Mutating a nanobody against a bacterial integrase domain protein

The target is a bacterial integrase SAM-like N-terminal domain-containing protein.

Target sequence: MSNEIREQFVRDMQVAGLAAGTQEKYLSSVDLFFKATWLSPEGVTEQDVQTFLIGLRKRDVARETFRGYRFALECLFANTLGRDWALFTKKNCARRPSGVCRRR

Starting nanobody, numbered sequentially along the chain like the target: QVQLVESGGGVVQPGRSLRLSCAASGSISGLDIMGWYRQAPGKQRELVASIVSDDTDINYADSVKGRFTISRDNSKNTMYLQMNSLKPEDTAVYYCYASEFYRESDDDIDVDNYWGQGTQVTVSS

Backbone model:
Amino acid sequence: MSNEIREQFVRDMQVAGLAAGTQEKYLSSVDLFFKATWLSPEGVTEQDVQTFLIGLRKRDVARETFRGYRFALECLFANTLGRDWALFTKKNCARRPSGVCRRR
Amino acid sequence: QVQLVESGGGVVQPGRSLRLSCAASGSISGLDIMGWYRQAPGKQRELVASIVSDDTDINYADSVKGRFTISRDNSKNTMYLQMNSLKPEDTAVYYCYASEFYRESDDDIDVDNYWGQGTQVTVSS
């Protein structure tokens, strides 16, 4: 992830009112995603994100850990980068927890 | 530690088929995600196909859907990419790829990545 996009992501999380600890966790979560996929942010598709999340899900991680990764990626790709993917549609998030970056 | 070795690349005419193989030095049943990436000269690497550890979720790039099929044979520790109806735009170096997630602590996950050396696929008339 480029420094420019990383800085924009941090600014967006701050504007959304996320706690400092949450911002740190989301940064490490998106860093893991880019480490796992070896793609630039411009080259990432919805399917790349979906594959990563399914792989994590099947590793038997705790539910809250999995949700943390999902929310971090939603904040980056939907909120900061403006991707309009069905994976992150508001219609499918009937139980939206606090800490999700808002781009409503 | 897993080493990945690709084979099966070559030069073919448009409309022909190739089957790529990715042999692993160890068991592939512990790898969480496996897949194929390709990179054409001067372009960024792109995902071609991926498969999760239990073969229940398979994803393809839109440009290869219906033409390419990814599969695994755990007894041979080998992953395959069947490439049918090849087009000149499929010309690239194809890399076998795998990820293994592991727990650093109760709340922290990290990943080990494994890459092959790549095999050239050239589609030209």

All structures and binding effects described here come from computation, and none has been measured.

The first candidate mutates Asn113 to Trp in the nanobody's CDR3, which is predicted to leave binding essentially unchanged. Asn113 hydrogen-bonds to the backbone of target Lys35, whereas the indole rests against that lysine. One contact may offset the other, though hydrogen bonds elsewhere also shift. The starting design remains the incumbent.

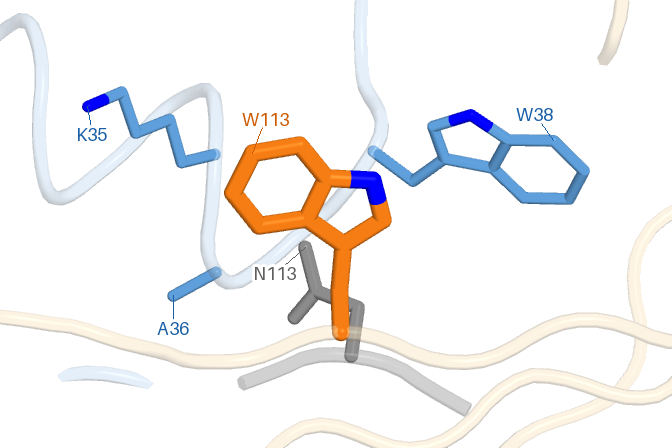
Asn113 to Trp beside target Lys35, Ala36 and Trp38, with the old side chain gray, the new one orange and target residues blue. The close-ups each come from a single predicted structure, whose polar contacts are dashed; a bond that most other predictions lack is treated as absent in the text.

Asn113 to Asp is predicted to weaken binding severely, and is rejected. The candidate cannot be placed reliably on the target. Since tryptophan is tolerated, losing the hydrogen bond is probably not the whole cause. A carboxylate may be repelled by the backbone carbonyl of target Lys35, despite that residue's positive side chain.

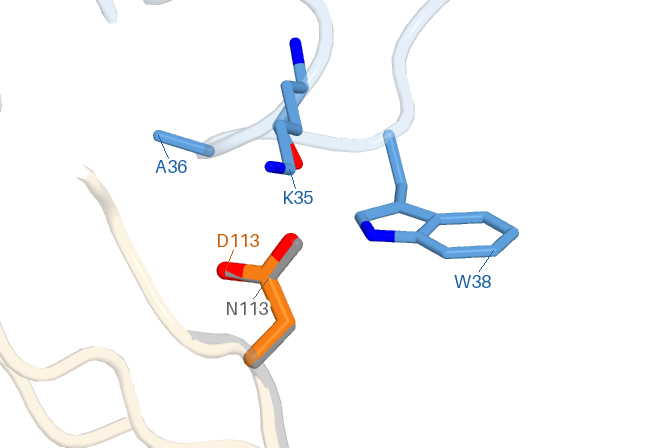
Asn113 to Asp, overlaid on the incumbent's pose, near target Lys35, Ala36 and Trp38.

With Thr56 to Ser in CDR2, the modelled interaction stays about the same. The threonine's hydrogen bond to target Lys58 disappears, and serine finds no lasting partner, suggesting that this bond contributes little. The incumbent stands.

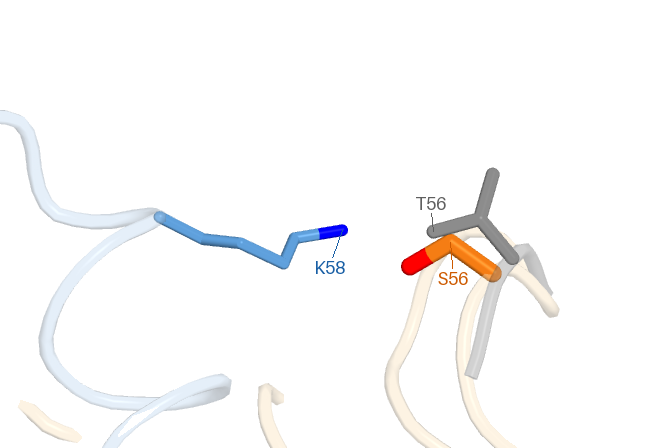
Thr56 to Ser beside target Lys58.

Mutating Asp32 to Ser in CDR1 is predicted to impair binding greatly. Asp32 forms a salt bridge with target Arg59, and the serine candidate has no dependable bound arrangement. A short, neutral side chain cannot supply the charge pairing, which probably helps anchor this loop. Asp32 is kept.

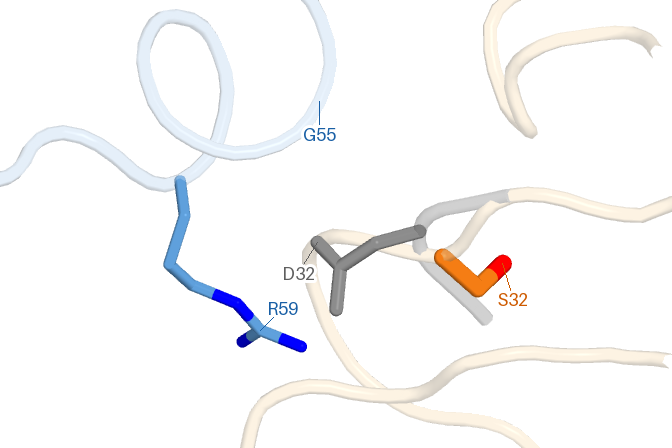
Asp32 to Ser, overlaid on the incumbent's pose, near target Gly55 and Arg59.

Ser99 to Val in CDR3 is predicted to improve binding, and this candidate becomes the incumbent. Serine hydrogen-bonds to the backbone of target Ala36, while valine only grazes that residue, so the contacts do not explain the gain. Valine may suit the nonpolar alanine better, or its branched side chain may steady the base of the loop.

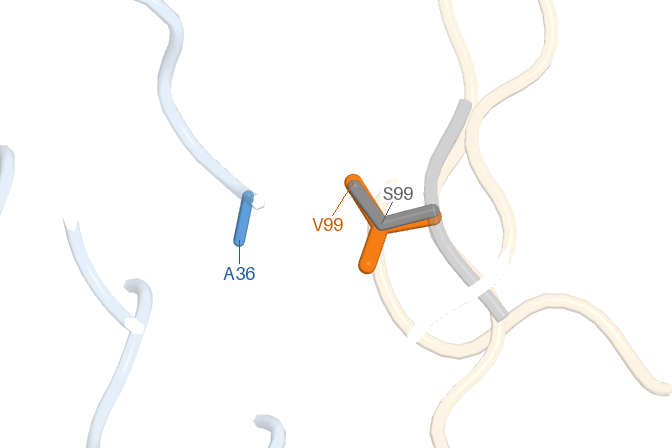
Ser99 to Val beside target Ala36.

The modelled interaction gets stronger when Asp57 is mutated to Phe in CDR2. Aspartate lies against target Ile54, whereas the phenyl ring extends across Gln50, Thr51 and Ile54 on the same helix. Covering this uncharged surface with a ring is plausibly more favorable than holding a charge against it. Nanobody Asn59 also gains a hydrogen bond to target Asp48. Phe57 joins Val99 in the incumbent.

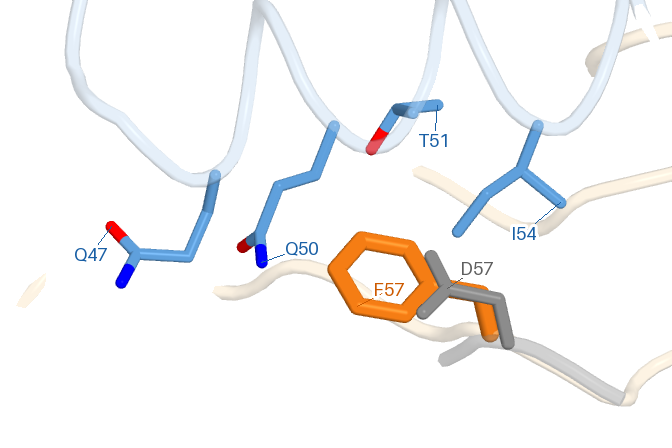
Asp57 to Phe against target Gln47, Gln50, Thr51 and Ile54.

Phe57 to Gly is predicted to weaken binding. The ring's coverage of the target helix shrinks to a marginal contact with Thr51. Glycine is also uncharged, so the benefit of phenylalanine seems to depend on the surface it covers. The incumbent keeps Phe57.

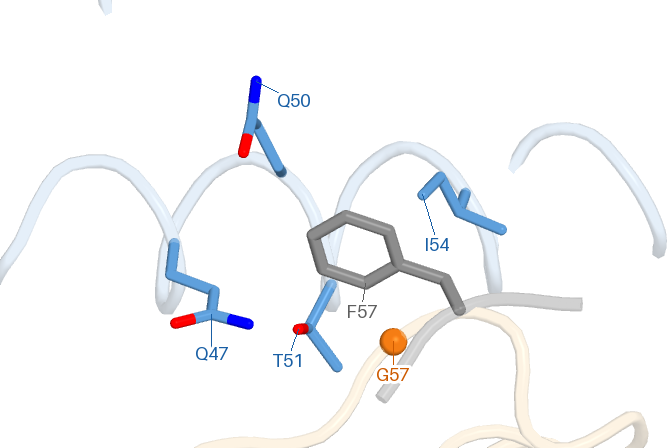
Phe57 to Gly beside target Gln47, Gln50, Thr51 and Ile54.

The next candidate combines Phe57 to Thr with Glu100 to Asp and Phe101 to Tyr in CDR3, and its modelled interaction is much weaker. Thr57 reaches only target Ile54, and nanobody Asn59 loses its contacts with target Gln47 and Asp48. Asp100 forms a salt bridge with target Arg59, which glutamate scarcely reaches, and Tyr101 adds a hydrogen bond to the backbone of target Phe52. These polar gains do not rescue the candidate, which is discarded. Losing the ring at position 57 is a plausible cause, but the effects cannot be separated here.

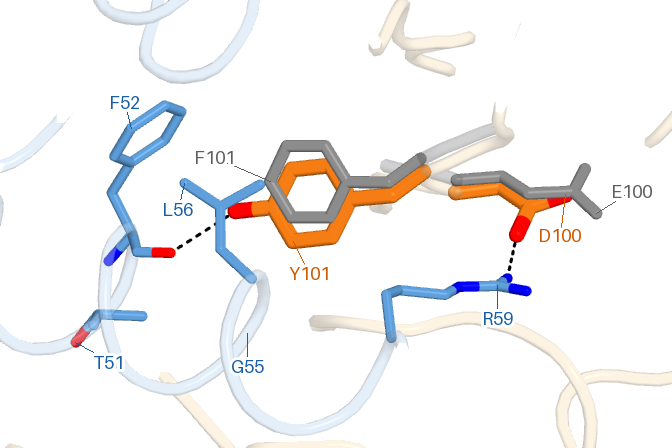
Phe101 to Tyr and Glu100 to Asp near target Thr51, Phe52, Gly55, Leu56 and Arg59.

Together, Phe57 to Arg, Phe101 to Ile and Ile109 to Thr are predicted to impair binding severely, leaving no credible model of the complex. In the incumbent, Phe57 covers its helical patch, Phe101 lies against target Phe52, Gly55, Leu56 and Arg59, and Ile109 of CDR3 meets target Leu32, Leu56, Val61 and Tyr69. Each replacement is smaller or more polar, so the combination probably erodes the hydrophobic interface, although no single mutation can be blamed. None is retained.

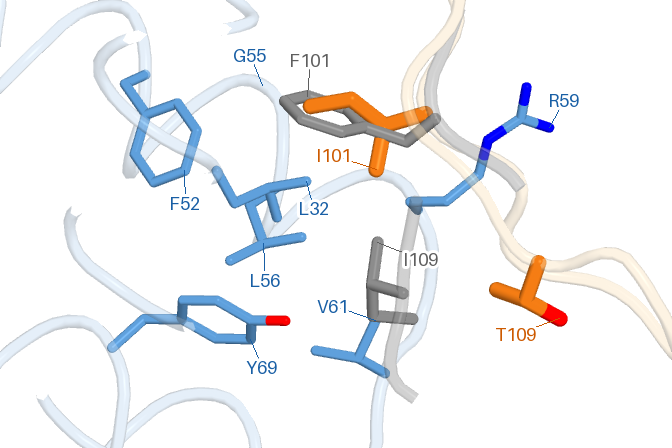
Ile109 to Thr and Phe101 to Ile, overlaid on the incumbent's pose, among target Leu32, Phe52, Gly55, Leu56, Arg59, Val61 and Tyr69.

Phe101 to Tyr alone makes no appreciable difference to predicted binding, and the incumbent is unchanged. Tyrosine preserves the ring's contacts and the backbone hydrogen bond to target Arg59, and adds a hydrogen bond to the backbone of target Phe52. That bond may merely repay the cost of taking a hydroxyl out of water. The tyrosine is thus unlikely, by itself, to explain the earlier loss alongside Thr57 and Asp100.

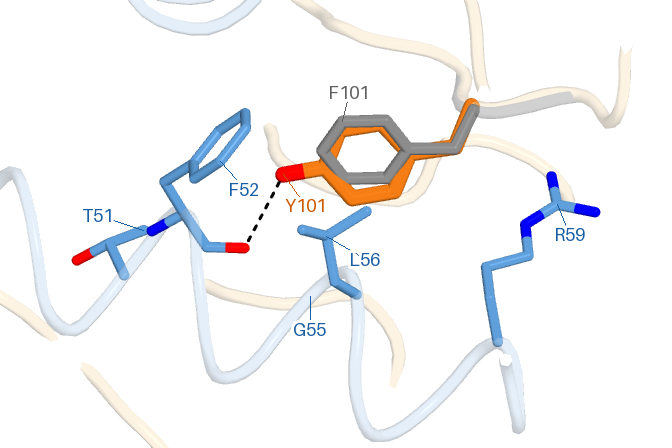
Phe101 to Tyr among target Thr51, Phe52, Gly55, Leu56 and Arg59.

Val52 to Trp in CDR2 is predicted to weaken binding drastically. Valine fits against target Thr51 and Ile54, whereas the tryptophan candidate settles into no reliable position. There is probably too little room for an indole between the nanobody and this helix. Val52 stays.

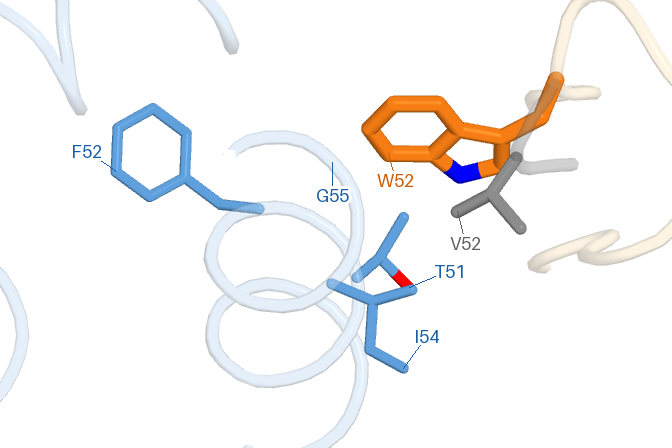
Val52 to Trp near target Thr51, Phe52, Ile54 and Gly55.

A candidate carrying Thr56 to Ser in CDR2, with Asp106 to Gly and Ile109 to Val in CDR3, is predicted to strengthen binding and becomes the incumbent. Ser56 remains peripheral, near target Ile54 and Lys58, and Gly106 gives up a faint contact with target Thr65. Val109 keeps target Leu32 and Tyr69 but loses Leu56 and Val61, the latter now met by nanobody Arg103. These contacts offer no clear explanation. Ser56 made no difference in the starting design, so a more comfortable CDR3 conformation is one possibility, but no mutation can be credited individually.

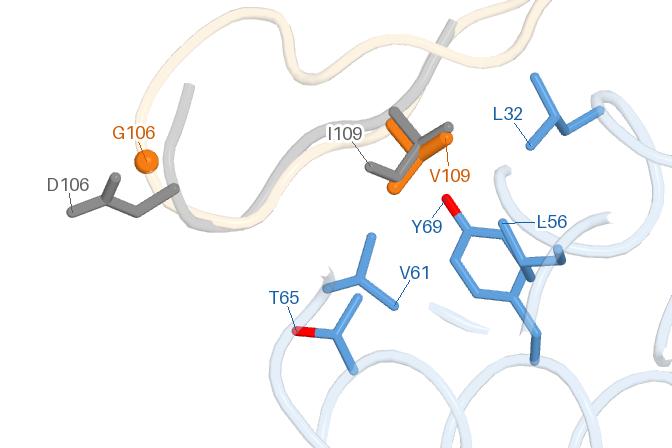
Ile109 to Val and Asp106 to Gly near target Leu32, Leu56, Val61, Thr65 and Tyr69.

The modelled interaction gets weaker with Ser50 to Thr and Asn59 to Leu in CDR2, combined with Tyr97 to His in CDR3. Thr50, like serine, only brushes target Thr51. Leu59 lies against target Gln47 and Asp48 but cannot make the asparagine's hydrogen bond to Asp48. His97 loses the tyrosine's hydrogen bond to the backbone of target Ala36 and most of its contact with Trp38. The losses at either 59 or 97 could be responsible, and the incumbent stands.

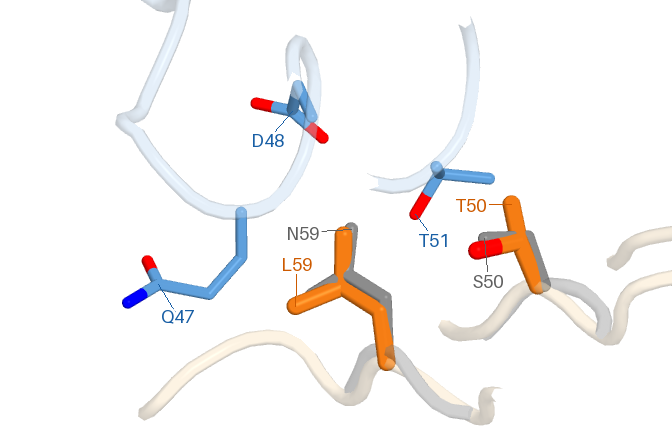
Asn59 to Leu and Ser50 to Thr beside target Gln47, Asp48 and Thr51.

Reverting Phe57 to Asp is predicted to impair binding, so Phe57 is retained. The ring, which by now spans target Gln47, Gln50, Thr51 and Ile54, gives way to a side chain that meets only Ile54. Nanobody Asn59 also loses its hydrogen bond to target Asp48. This mirrors the forward mutation and suggests that the ring's advantage persists in the new background.

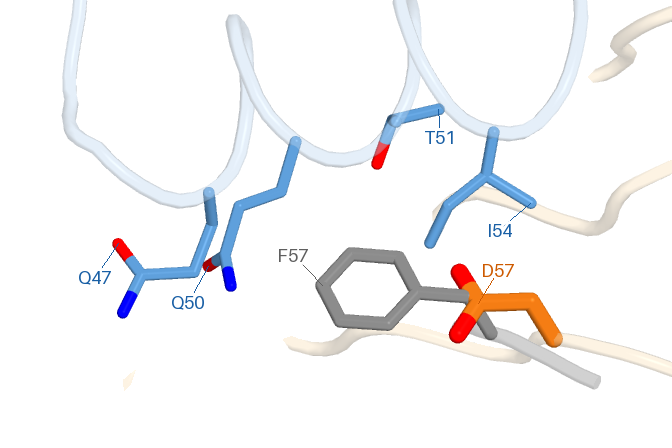
Phe57 to Asp against target Gln47, Gln50, Thr51 and Ile54.

Arg103 to Leu in CDR3 leaves the modelled interaction much as it was, and is not adopted. Arginine rests against target Val61, which leucine hardly reaches. Neither that contact nor the positive charge appears essential, although small gains elsewhere may compensate.

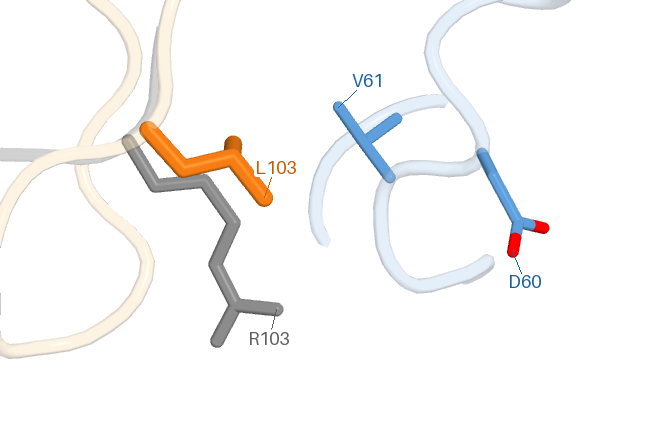
Arg103 to Leu near target Asp60 and Val61.

Combining Ile33 to Val in CDR1 with Phe57 to Ile and Tyr97 to Met is predicted to weaken binding greatly. Val33 keeps target Thr51 but loses Gly55, and Ile57 meets only target Ile54. Met97 loses both the hydrogen bond to target Ala36 and the contact with Trp38. The replacements are all hydrophobic, which suggests that shape and reach matter too, though their separate effects are unknown. The candidate is rejected.

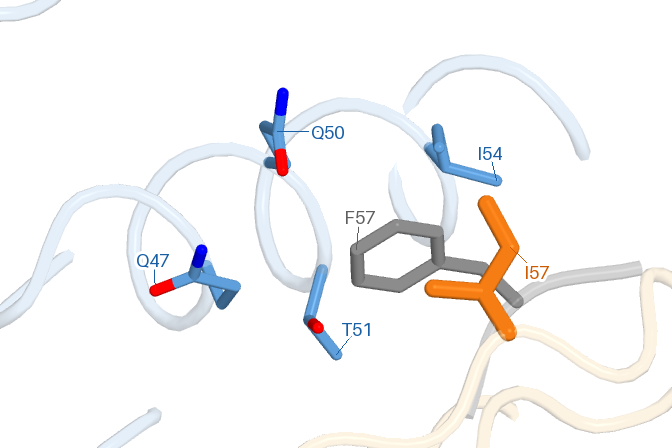
Phe57 to Ile against target Gln47, Gln50, Thr51 and Ile54.

The best design overall therefore carries Thr56 to Ser, Asp57 to Phe, Ser99 to Val, Asp106 to Gly and Ile109 to Val. It is predicted to bind much more strongly than the starting nanobody, with moderate confidence in the modelled interface.

Final sequence: QVQLVESGGGVVQPGRSLRLSCAASGSISGLDIMGWYRQAPGKQRELVASIVSDDSFINYADSVKGRFTISRDNSKNTMYLQMNSLKPEDTAVYYCYAVEFYRESGDDVDVDNYWGQGTQVTVSS

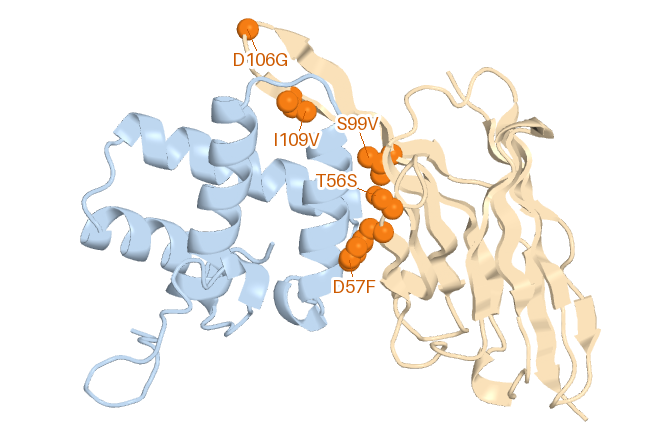
The final complex, with the target pale blue, the nanobody pale orange and side chains that differ from the start shown as orange spheres.

The predictions favor a binder that covers the target helix from Gln47 to Leu56 with well-fitted nonpolar side chains. On the nanobody, that means phenylalanine at 57, a compact residue such as valine at 52, and phenylalanine or tyrosine at 101. They also favor valine at 99, beside target Ala36, and accommodate valine at 109, against target Leu32 and Tyr69. Among polar contacts, the salt bridge from nanobody Asp32 to target Arg59 has the clearest support. Nanobody Ile33, Asn59 and Tyr97 seem worth keeping, although they change only in combinations. The salt bridges from nanobody Asp54 and Asp110 to target Lys58 and Lys35, respectively, are present in the final design but untested, while positions 56 and 103 tolerate the replacements tried.

The predictions disfavor tryptophan at nanobody position 52, aspartate at 113, serine in place of the charge at 32, and loss of the ring at 57. An added hydrogen bond or salt bridge is no assurance of stronger predicted binding to this target.